# Side-chain requirements of a minibinder against mitochondrial ATP12

The site considered here, on the mitochondrial protein ATP12 from Saccharomycetales, posed a problem of mixed chemistry. Its helices presented aliphatic and aromatic side chains among charged ones, while an adjoining loop offered acidic groups and exposed backbone. A binder had to cover the nonpolar surface without depriving the nearby polar groups of partners.

Target sequence: MLARSYKLLTVRSTYRAISRTLASHSGSGFTSYDTNKKTETNRLEKSLSKFWEKVDVAPASGKPGYAVTLDKKSVKTPLGFELNVPENKKSLAYLLANEWRSLPSLQVKPHLLPLTSITARCIDLHEAQKTEDEEIKAKVGDLSTIKTLLLRYLDTDTMLVFSPKEDCDGLLRDEQEKCYRPIIADMEQFFAKFSEDGKPLKFTFLDCEKSGFASNFQTEETKKAVNKYLNSLSTWDLVCLENATLVSKSFLAGVAILRNADYNDKFIIDIEELSRLVNLETVIQTSIWGEVEDTHDVNRVDIKRNLSCASIVAFSSKD

Starting sequence of the 63-residue helical minibinder: SELTEEEAKRDLEYFERYFDILKHVLNDELIELTEEIIENGKKKSFRQLFQEFLDELLEDNKK

Predicted starting complex, target first:
Amino acid sequence: MLARSYKLLTVRSTYRAISRTLASHSGSGFTSYDTNKKTETNRLEKSLSKFWEKVDVAPASGKPGYAVTLDKKSVKTPLGFELNVPENKKSLAYLLANEWRSLPSLQVKPHLLPLTSITARCIDLHEAQKTEDEEIKAKVGDLSTIKTLLLRYLDTDTMLVFSPKEDCDGLLRDEQEKCYRPIIADMEQFFAKFSEDGKPLKFTFLDCEKSGFASNFQTEETKKAVNKYLNSLSTWDLVCLENATLVSKSFLAGVAILRNADYNDKFIIDIEELSRLVNLETVIQTSIWGEVEDTHDVNRVDIKRNLSCASIVAFSSKD
Amino acid sequence: SELTEEEAKRDLEYFERYFDILKHVLNDELIELTEEIIENGKKKSFRQLFQEFLDELLEDNKK
Repeated sequence: MLARSYKLLTVRSTYRAISRTLASHSGSGFTSYDTNKKTETNRLEKSLSKFWEKVDVAPASGKPGYAVTLDKKSVKTPLGFELNVPENKKSLAYLLANEWRSLPSLQVKPHLLPLTSITARCIDLHEAQKTEDEEIKAKVGDLSTIKTLLLRYLDTDTMLVFSPKEDCDGLLRDEQEKCYRPIIADMEQFFAKFSEDGKPLKFTFLDCEKSGFASNFQTEETKKAVNKYLNSLSTWDLVCLENATLVSKSFLAGVAILRNADYNDKFIIDIEELSRLVNLETVIQTSIWGEVEDTHDVNRVDIKRNLSCASIVAFSSKD
Repeated sequence: SELTEEEAKRDLEYFERYFDILKHVLNDELIELTEEIIENGKKKSFRQLFQEFLDELLEDNKK
């Protein structure tokens, strides 16, 4: 149960007053909450107890899709939009409702709401494309900036770095050769579809056995193809890719979850395996040296959970 | 609009990919119920499988 639950902490609220403030406060705490004018009191306020009794899914107000409600009041995104999912993501609405229903009674914090956090960013980024307000774009980011960041993660992708053969008694390099190379080859074929005239692509990678390049950089031909791919994505898919990439430090892992969620793509990957692969050095070190009790086990569980959440948001129903 | 055998197979495989992700966020009872949906779903569309899952999720939400 605990391994399958978002319930991580109990935090006692010191406030006696129960606020009827909707989940928009926890949504506003995700990315754009202005805390520079607040003190430690703001952190305590964000730890206020659950103020709702009933979580439901309702039709979106005056448009297609589904909204999540707390005591019949709609959850809001940080920018103040209704937390609506499209009609083809109906299960996401109920999974969002379950996420809110499952919160500990004493704590509402953004890290306990990963599905909501990703979905809220999808909505806010989508709505931000409809305005020329530069202040809004600064709060949520713009598409060009996001895509540029994602390309940097391709250069530094953990799946494009191969360890020296003597590290970890050769076990790390052996596992990288076994697991990364097929994924790299499949991804090269996938991205070739976006290259000029379908030309084959080869990713560059860092081979640390050969006294290691300090940096890895993709060719301009590869970057151009990857940019064409990025430009083909919906806002919702781009956010899922961004989230998965930032969590895993792997652009290819982000692409893997999008491809796995695409009905028309035959790429399949197990999220447990993907989570292992993006953290492979730690996994192999743990198998040799035993577990480091501090942060490593928590970090692995967090990566898997967050990749799963990004993947869930990326899935759509098909007719 | 009849679902062909090949379409039903593809739809079930797509639902299974979704379920493999869902396992990481569902409780054990929902996992078991969804496994039963998959076992009985060889001739169902993705929409039918999805609706059966939603029905179980809604019943679990009443607890």

All structures and outcomes below are predictions, unsupported by any measurement of affinity. A script chose the substitutions, and each candidate was compared with the template, meaning the best design up to that point. Substitutions were always in the binder.

## 1. Y14V and V25K

Together, Y14V and V25K in helix 1 were predicted to be very harmful. In the template, Y14 hydrogen-bonded to the backbone of target A261 and S316 and lay against A261, Y263 and F315, while binder V25 met target I312. The candidate could not be placed reliably on the target, so its contacts were unknown. Both the lost ring and a charge beside I312 were plausible causes, but this pairing could not separate them. The starting design remained the template.

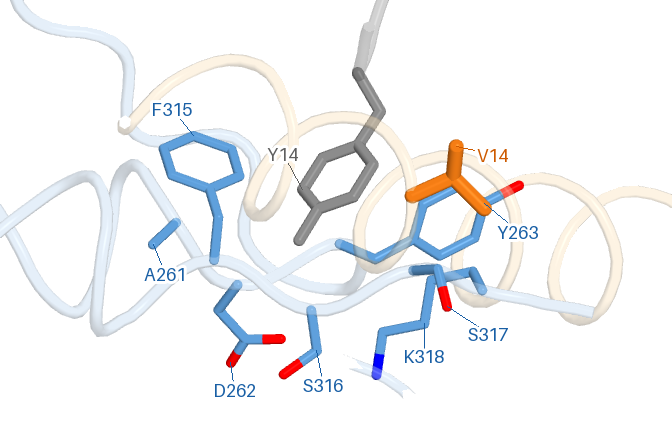
Y14V, with the candidate overlaid on the template's pose, showing the old side chain in gray, the new one in orange and target residues including A261, Y263 and F315 in blue. In every panel, a dashed line is a polar contact in that particular model; the text goes by what most predictions agree on, which may be fewer bonds.

## 2. R10K

The conservative substitution R10K, in helix 1, was predicted to be helpful. Lysine kept the arginine's contact with target Y263 and added a hydrogen bond to N264, and binder D11 also came to rest against Y263. Since the charge was unchanged, the gain may have reflected a better fit of lysine's smaller end group to this loop. K10 was carried forward.

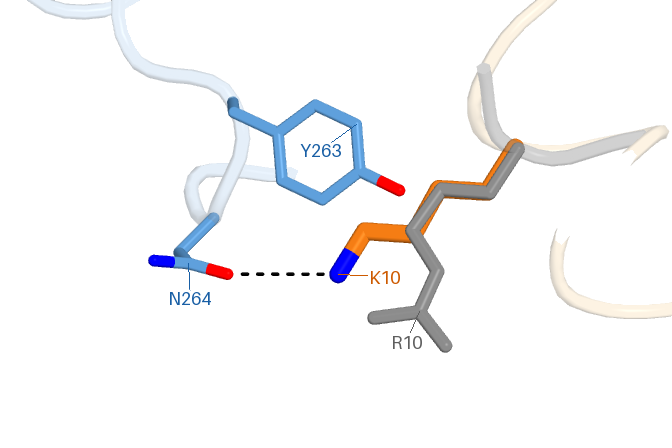
R10K beside target Y263 and N264.

## 3. I21A

Shortening a helix 1 side chain through I21A was predicted to be very helpful. The isoleucine had pressed against target S308, S311, I312 and F315, whereas alanine only grazed I271, S308, S311 and I312. The neighbouring binder residue L22 gained contact with target L95. One interpretation was that the branched side chain had crowded the target helix, and that a methyl group let the surfaces settle together. Alanine's preference for helices may also have contributed. This candidate became the template.

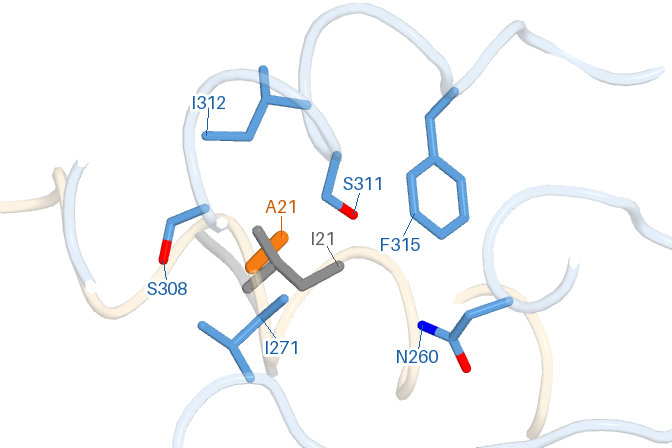
I21A among target residues including I271, S308, S311 and I312.

## 4. L57P

In helix 3, L57P was predicted to be strongly harmful. Leucine had rested on target Y94 and L95, but proline held no lasting contact, and the binder shifted position. Binder Y14 and Y18 gained contacts, while L54 left target S91 and binder N61 lost its hydrogen bond to target R101. Proline lacks the backbone NH needed within a helix, so distortion probably compounded the loss of nonpolar packing. L57 was retained.

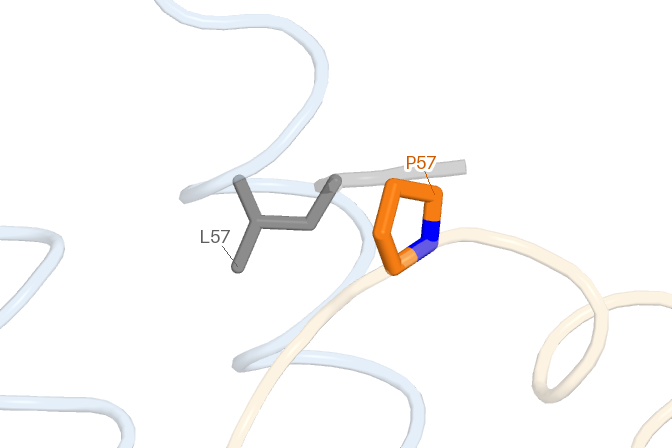
L57P, with the old binder superimposed on the new pose and no target residue near enough to be drawn.

## 5. Y14F

Y14F removed only a hydroxyl group, yet was predicted to be very harmful. Phenylalanine preserved the ring's contacts with target A261, D262, Y263 and F315, but could not form the hydrogen bond to the A261 backbone. Because the packing partners were unchanged, the comparison suggested that this bond was an important anchor to the loop. The template kept its tyrosine.

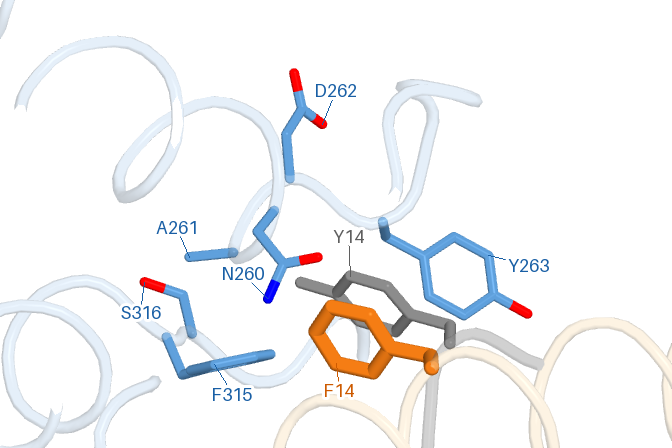
Y14F with target residues including A261, D262, Y263 and F315.

## 6. L22F and L58R

The candidate combining L22F in helix 1 with L58R in helix 3 carried a change predicted to be harmful. Binder L22 had touched target L95 and I312, whereas phenylalanine reached only I312. At position 58, arginine maintained the contact with target Y94 and added a hydrogen bond to it, but brought its positive charge near target K90. New contacts from binder Y14, R17 and Y18 did not compensate. Poorer packing, charge repulsion or both could have been responsible, and neither substitution was kept.

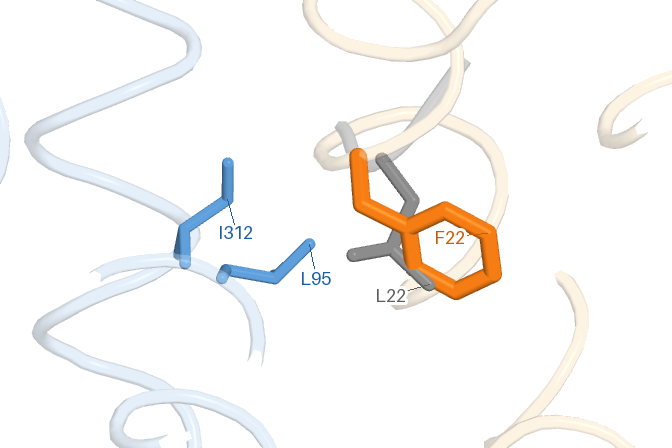
L22F next to target L95 and I312.

## 7. L57G

Removing the side chain altogether with L57G was predicted to be highly harmful. Glycine did not replace the leucine's contacts with target Y94 and L95. As with proline, binder L54 lost target S91 and binder N61 lost its bond to target R101, although binder L58 and E59 now reached L95 and Y94, respectively. Both results pointed to a need for nonpolar bulk here. However, glycine and proline each destabilize helices, so packing and backbone effects remained entangled. The template was unchanged.

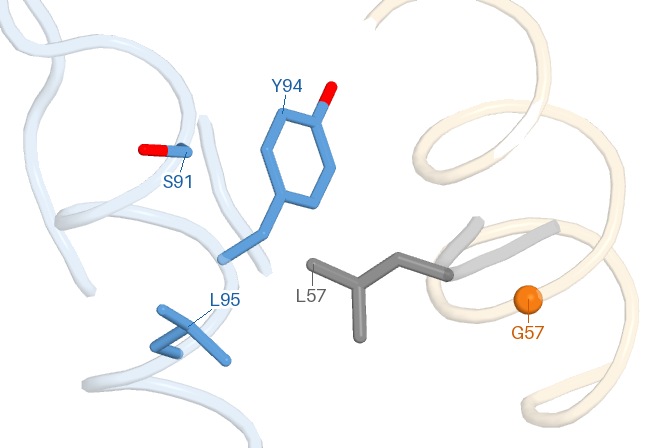
L57G opposite target S91, Y94 and L95.

## 8. Y14D

An acidic replacement, Y14D, was predicted to be harmful. Aspartate gave up the backbone hydrogen bond to target A261 and the packing against A261, D262 and F315. It still touched Y263 and formed a salt bridge with target K318. Nearby, binder D11 exchanged its Y263 contacts for a salt bridge to K318, while binder K10 traded packing on Y263 for a bond to its backbone and approached the like charge of K318. The salt bridges may have partly offset the lost anchor, which would explain a milder penalty than that of Y14F. Y14 stayed.

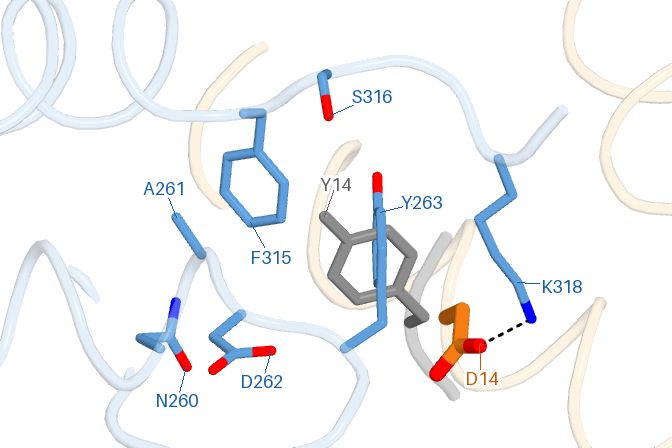
Y14D with target residues including A261, Y263, F315 and K318.

## 9. V25A

Trimming helix 1 with V25A was predicted to be very harmful. Valine had sat against target I312, which alanine scarcely reached, and a hydrogen bond gained between binder Y14 and the backbone of target S316 did not make up the difference. Position 25 therefore seemed to need enough nonpolar bulk to cover I312, a reading also compatible with the candidate containing V25K. Alanine thus had opposite effects at positions 21 and 25, about one helical turn apart. V25 was retained.

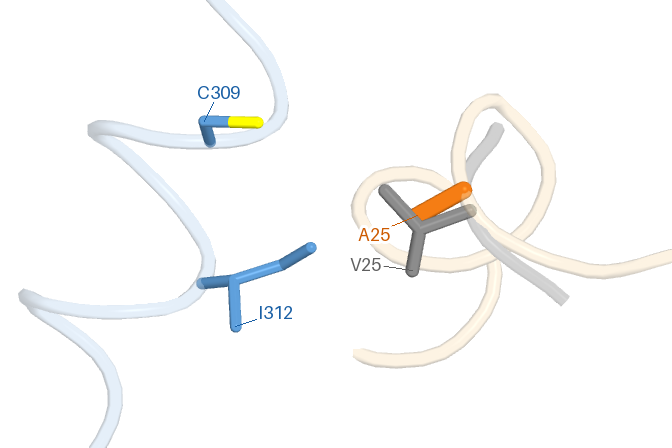
V25A near target C309 and I312.

## 10. Y18R

Y18R, also in helix 1, was predicted to be severely harmful. The tyrosine had hydrogen-bonded to target S91 and leaned on F315. With arginine, no dependable arrangement of the complex emerged, so new contacts could not be assigned. A flexible, charged side chain was presumably a poor replacement for a ring beside F315, and the substitution was discarded.

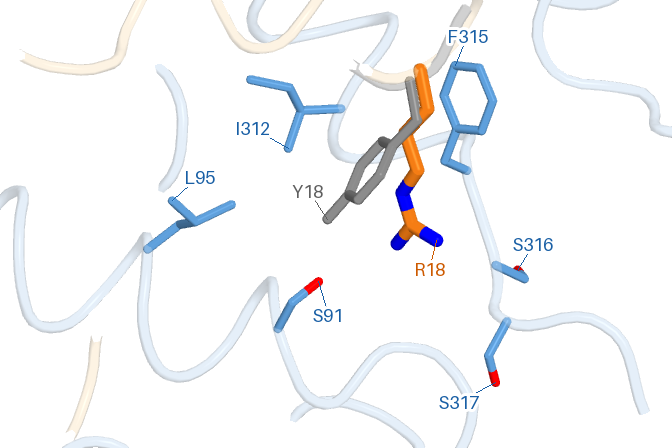
Y18R, with the candidate overlaid on the template's pose, near target residues including S91, L95, I312 and F315.

## 11. N61Q

Lengthening an amide in helix 3 through N61Q was predicted to be harmless, leaving the ranking about the same. Asparagine had touched and hydrogen-bonded to target R101. Glutamine still touched R101, but lay against target Y94 and bonded to its backbone instead. The exchange of polar partners appeared roughly even, and the template kept N61.

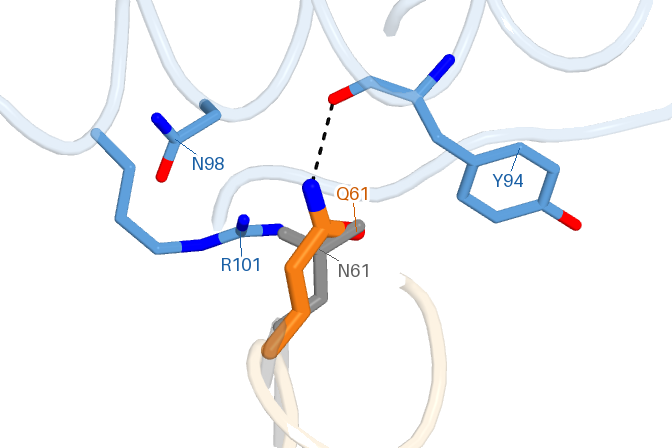
N61Q alongside target Y94, N98 and R101.

## 12. E13M

E13M in helix 1 was predicted to be essentially neutral. Glutamate had made no persistent contact with the target, and methionine merely brushed target I268. The position probably lay too far toward the rim for this change in charge and polarity to matter. The substitution was not adopted.

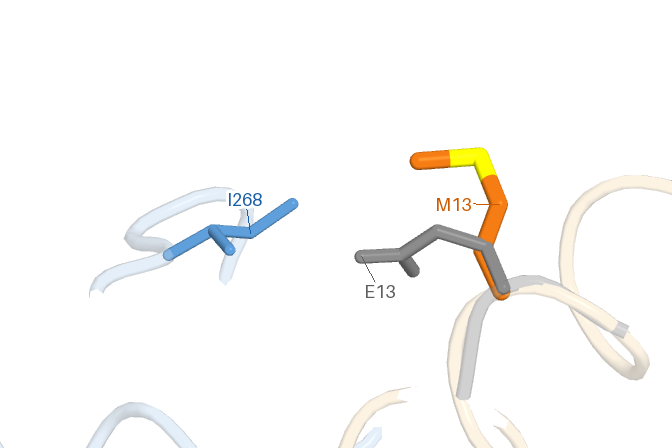
E13M near target I268.

## 13. F46K and L58I

Made jointly in helix 3, F46K and L58I were predicted to be helpful. Phenylalanine had contacted target S317, whereas lysine lay against Y263. Isoleucine at position 58 preserved the contact with target Y94. Elsewhere, binder Y18 gained packing on target I312 but lost its bond to S91, and binder N61 gained a hydrogen bond to target D56. Binder R17 and F50 lost packing on target N260 and S91, respectively.

Lysine may have suited the acidic loop around Y263, but neither substitution was examined alone, so the benefit belonged to the pair. Both entered the template.

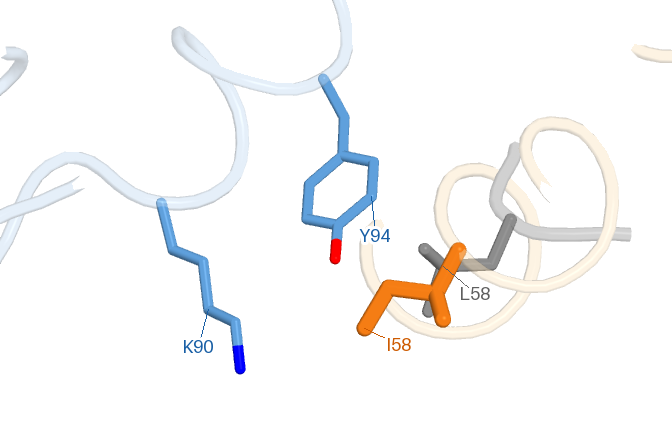
L58I beside target K90 and Y94.

## 14. L30G

In helix 2, L30G was predicted to be very harmful. Leucine had only skimmed target N98, and glycine had no stable contact, so direct interactions explained little. The binder nevertheless shifted, separating its D20, H24 and V25 from target D270, S308 and I312, respectively, while binder Y14 and R17 gained contacts. L30 may have supported the fold that positioned the binding helices, and it was retained.

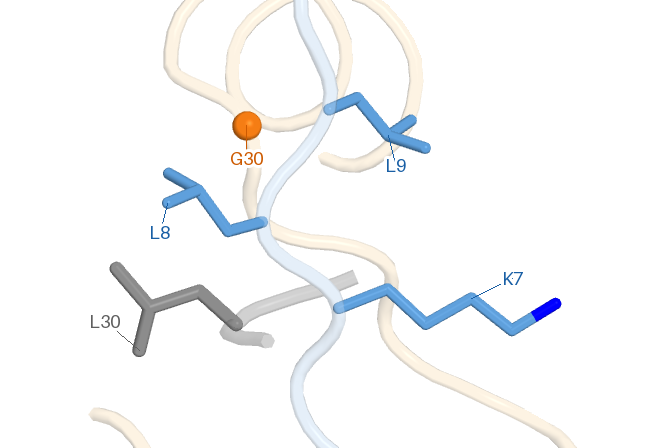
L30G, with the old binder superimposed on the new pose and target K7, L8 and L9 drawn.

## The resulting design and the preferences of the site

The best design carried R10K, I21A, F46K and L58I, and was predicted to be far better than the starting design.

Final sequence: SELTEEEAKKDLEYFERYFDALKHVLNDELIELTEEIIENGKKKSKRQLFQEFLDELIEDNKK

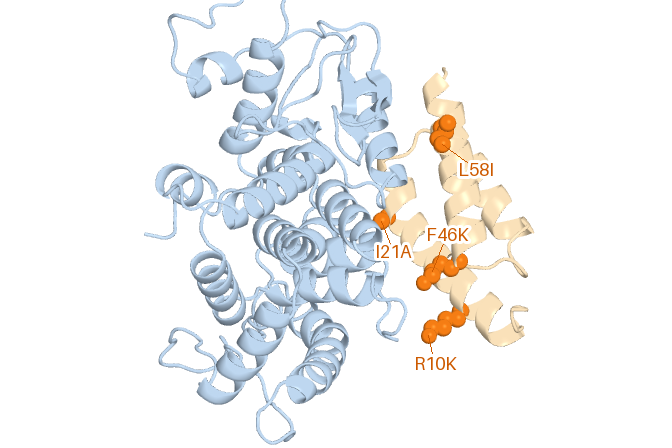
The whole final complex, with the target in pale blue, the binder in pale orange and the side chains that differ from the start as orange spheres.

Helix 1 carried much of the modelled interface. The predictions favored tyrosine at binder position 14, with its hydroxyl available to the backbone of target A261, and retention of the Y18 ring against target I312 and F315. Lysine was preferred to arginine at position 10, where it joined binder D11 in engaging target Y263, while binder R17 bonded to the backbone of target N260. Facing the target helix that bore S308 and I312, size appeared decisive: a small alanine was favored at 21 and a larger valine at 25, with leucine at 22 spanning target L95 and I312.

On helix 3, the predictions favored leucine at 57 against target Y94 and L95, together with the combination of lysine at 46 and isoleucine at 58. Position 61 accepted either amide, and peripheral position 13 on helix 1 tolerated methionine. The predictions argued against replacing either interface tyrosine, shrinking V25, placing glycine or proline at 57, or placing glycine at 30. Positive charge at 25 or 58 and phenylalanine at 22 also warranted caution, although each was seen only alongside another substitution.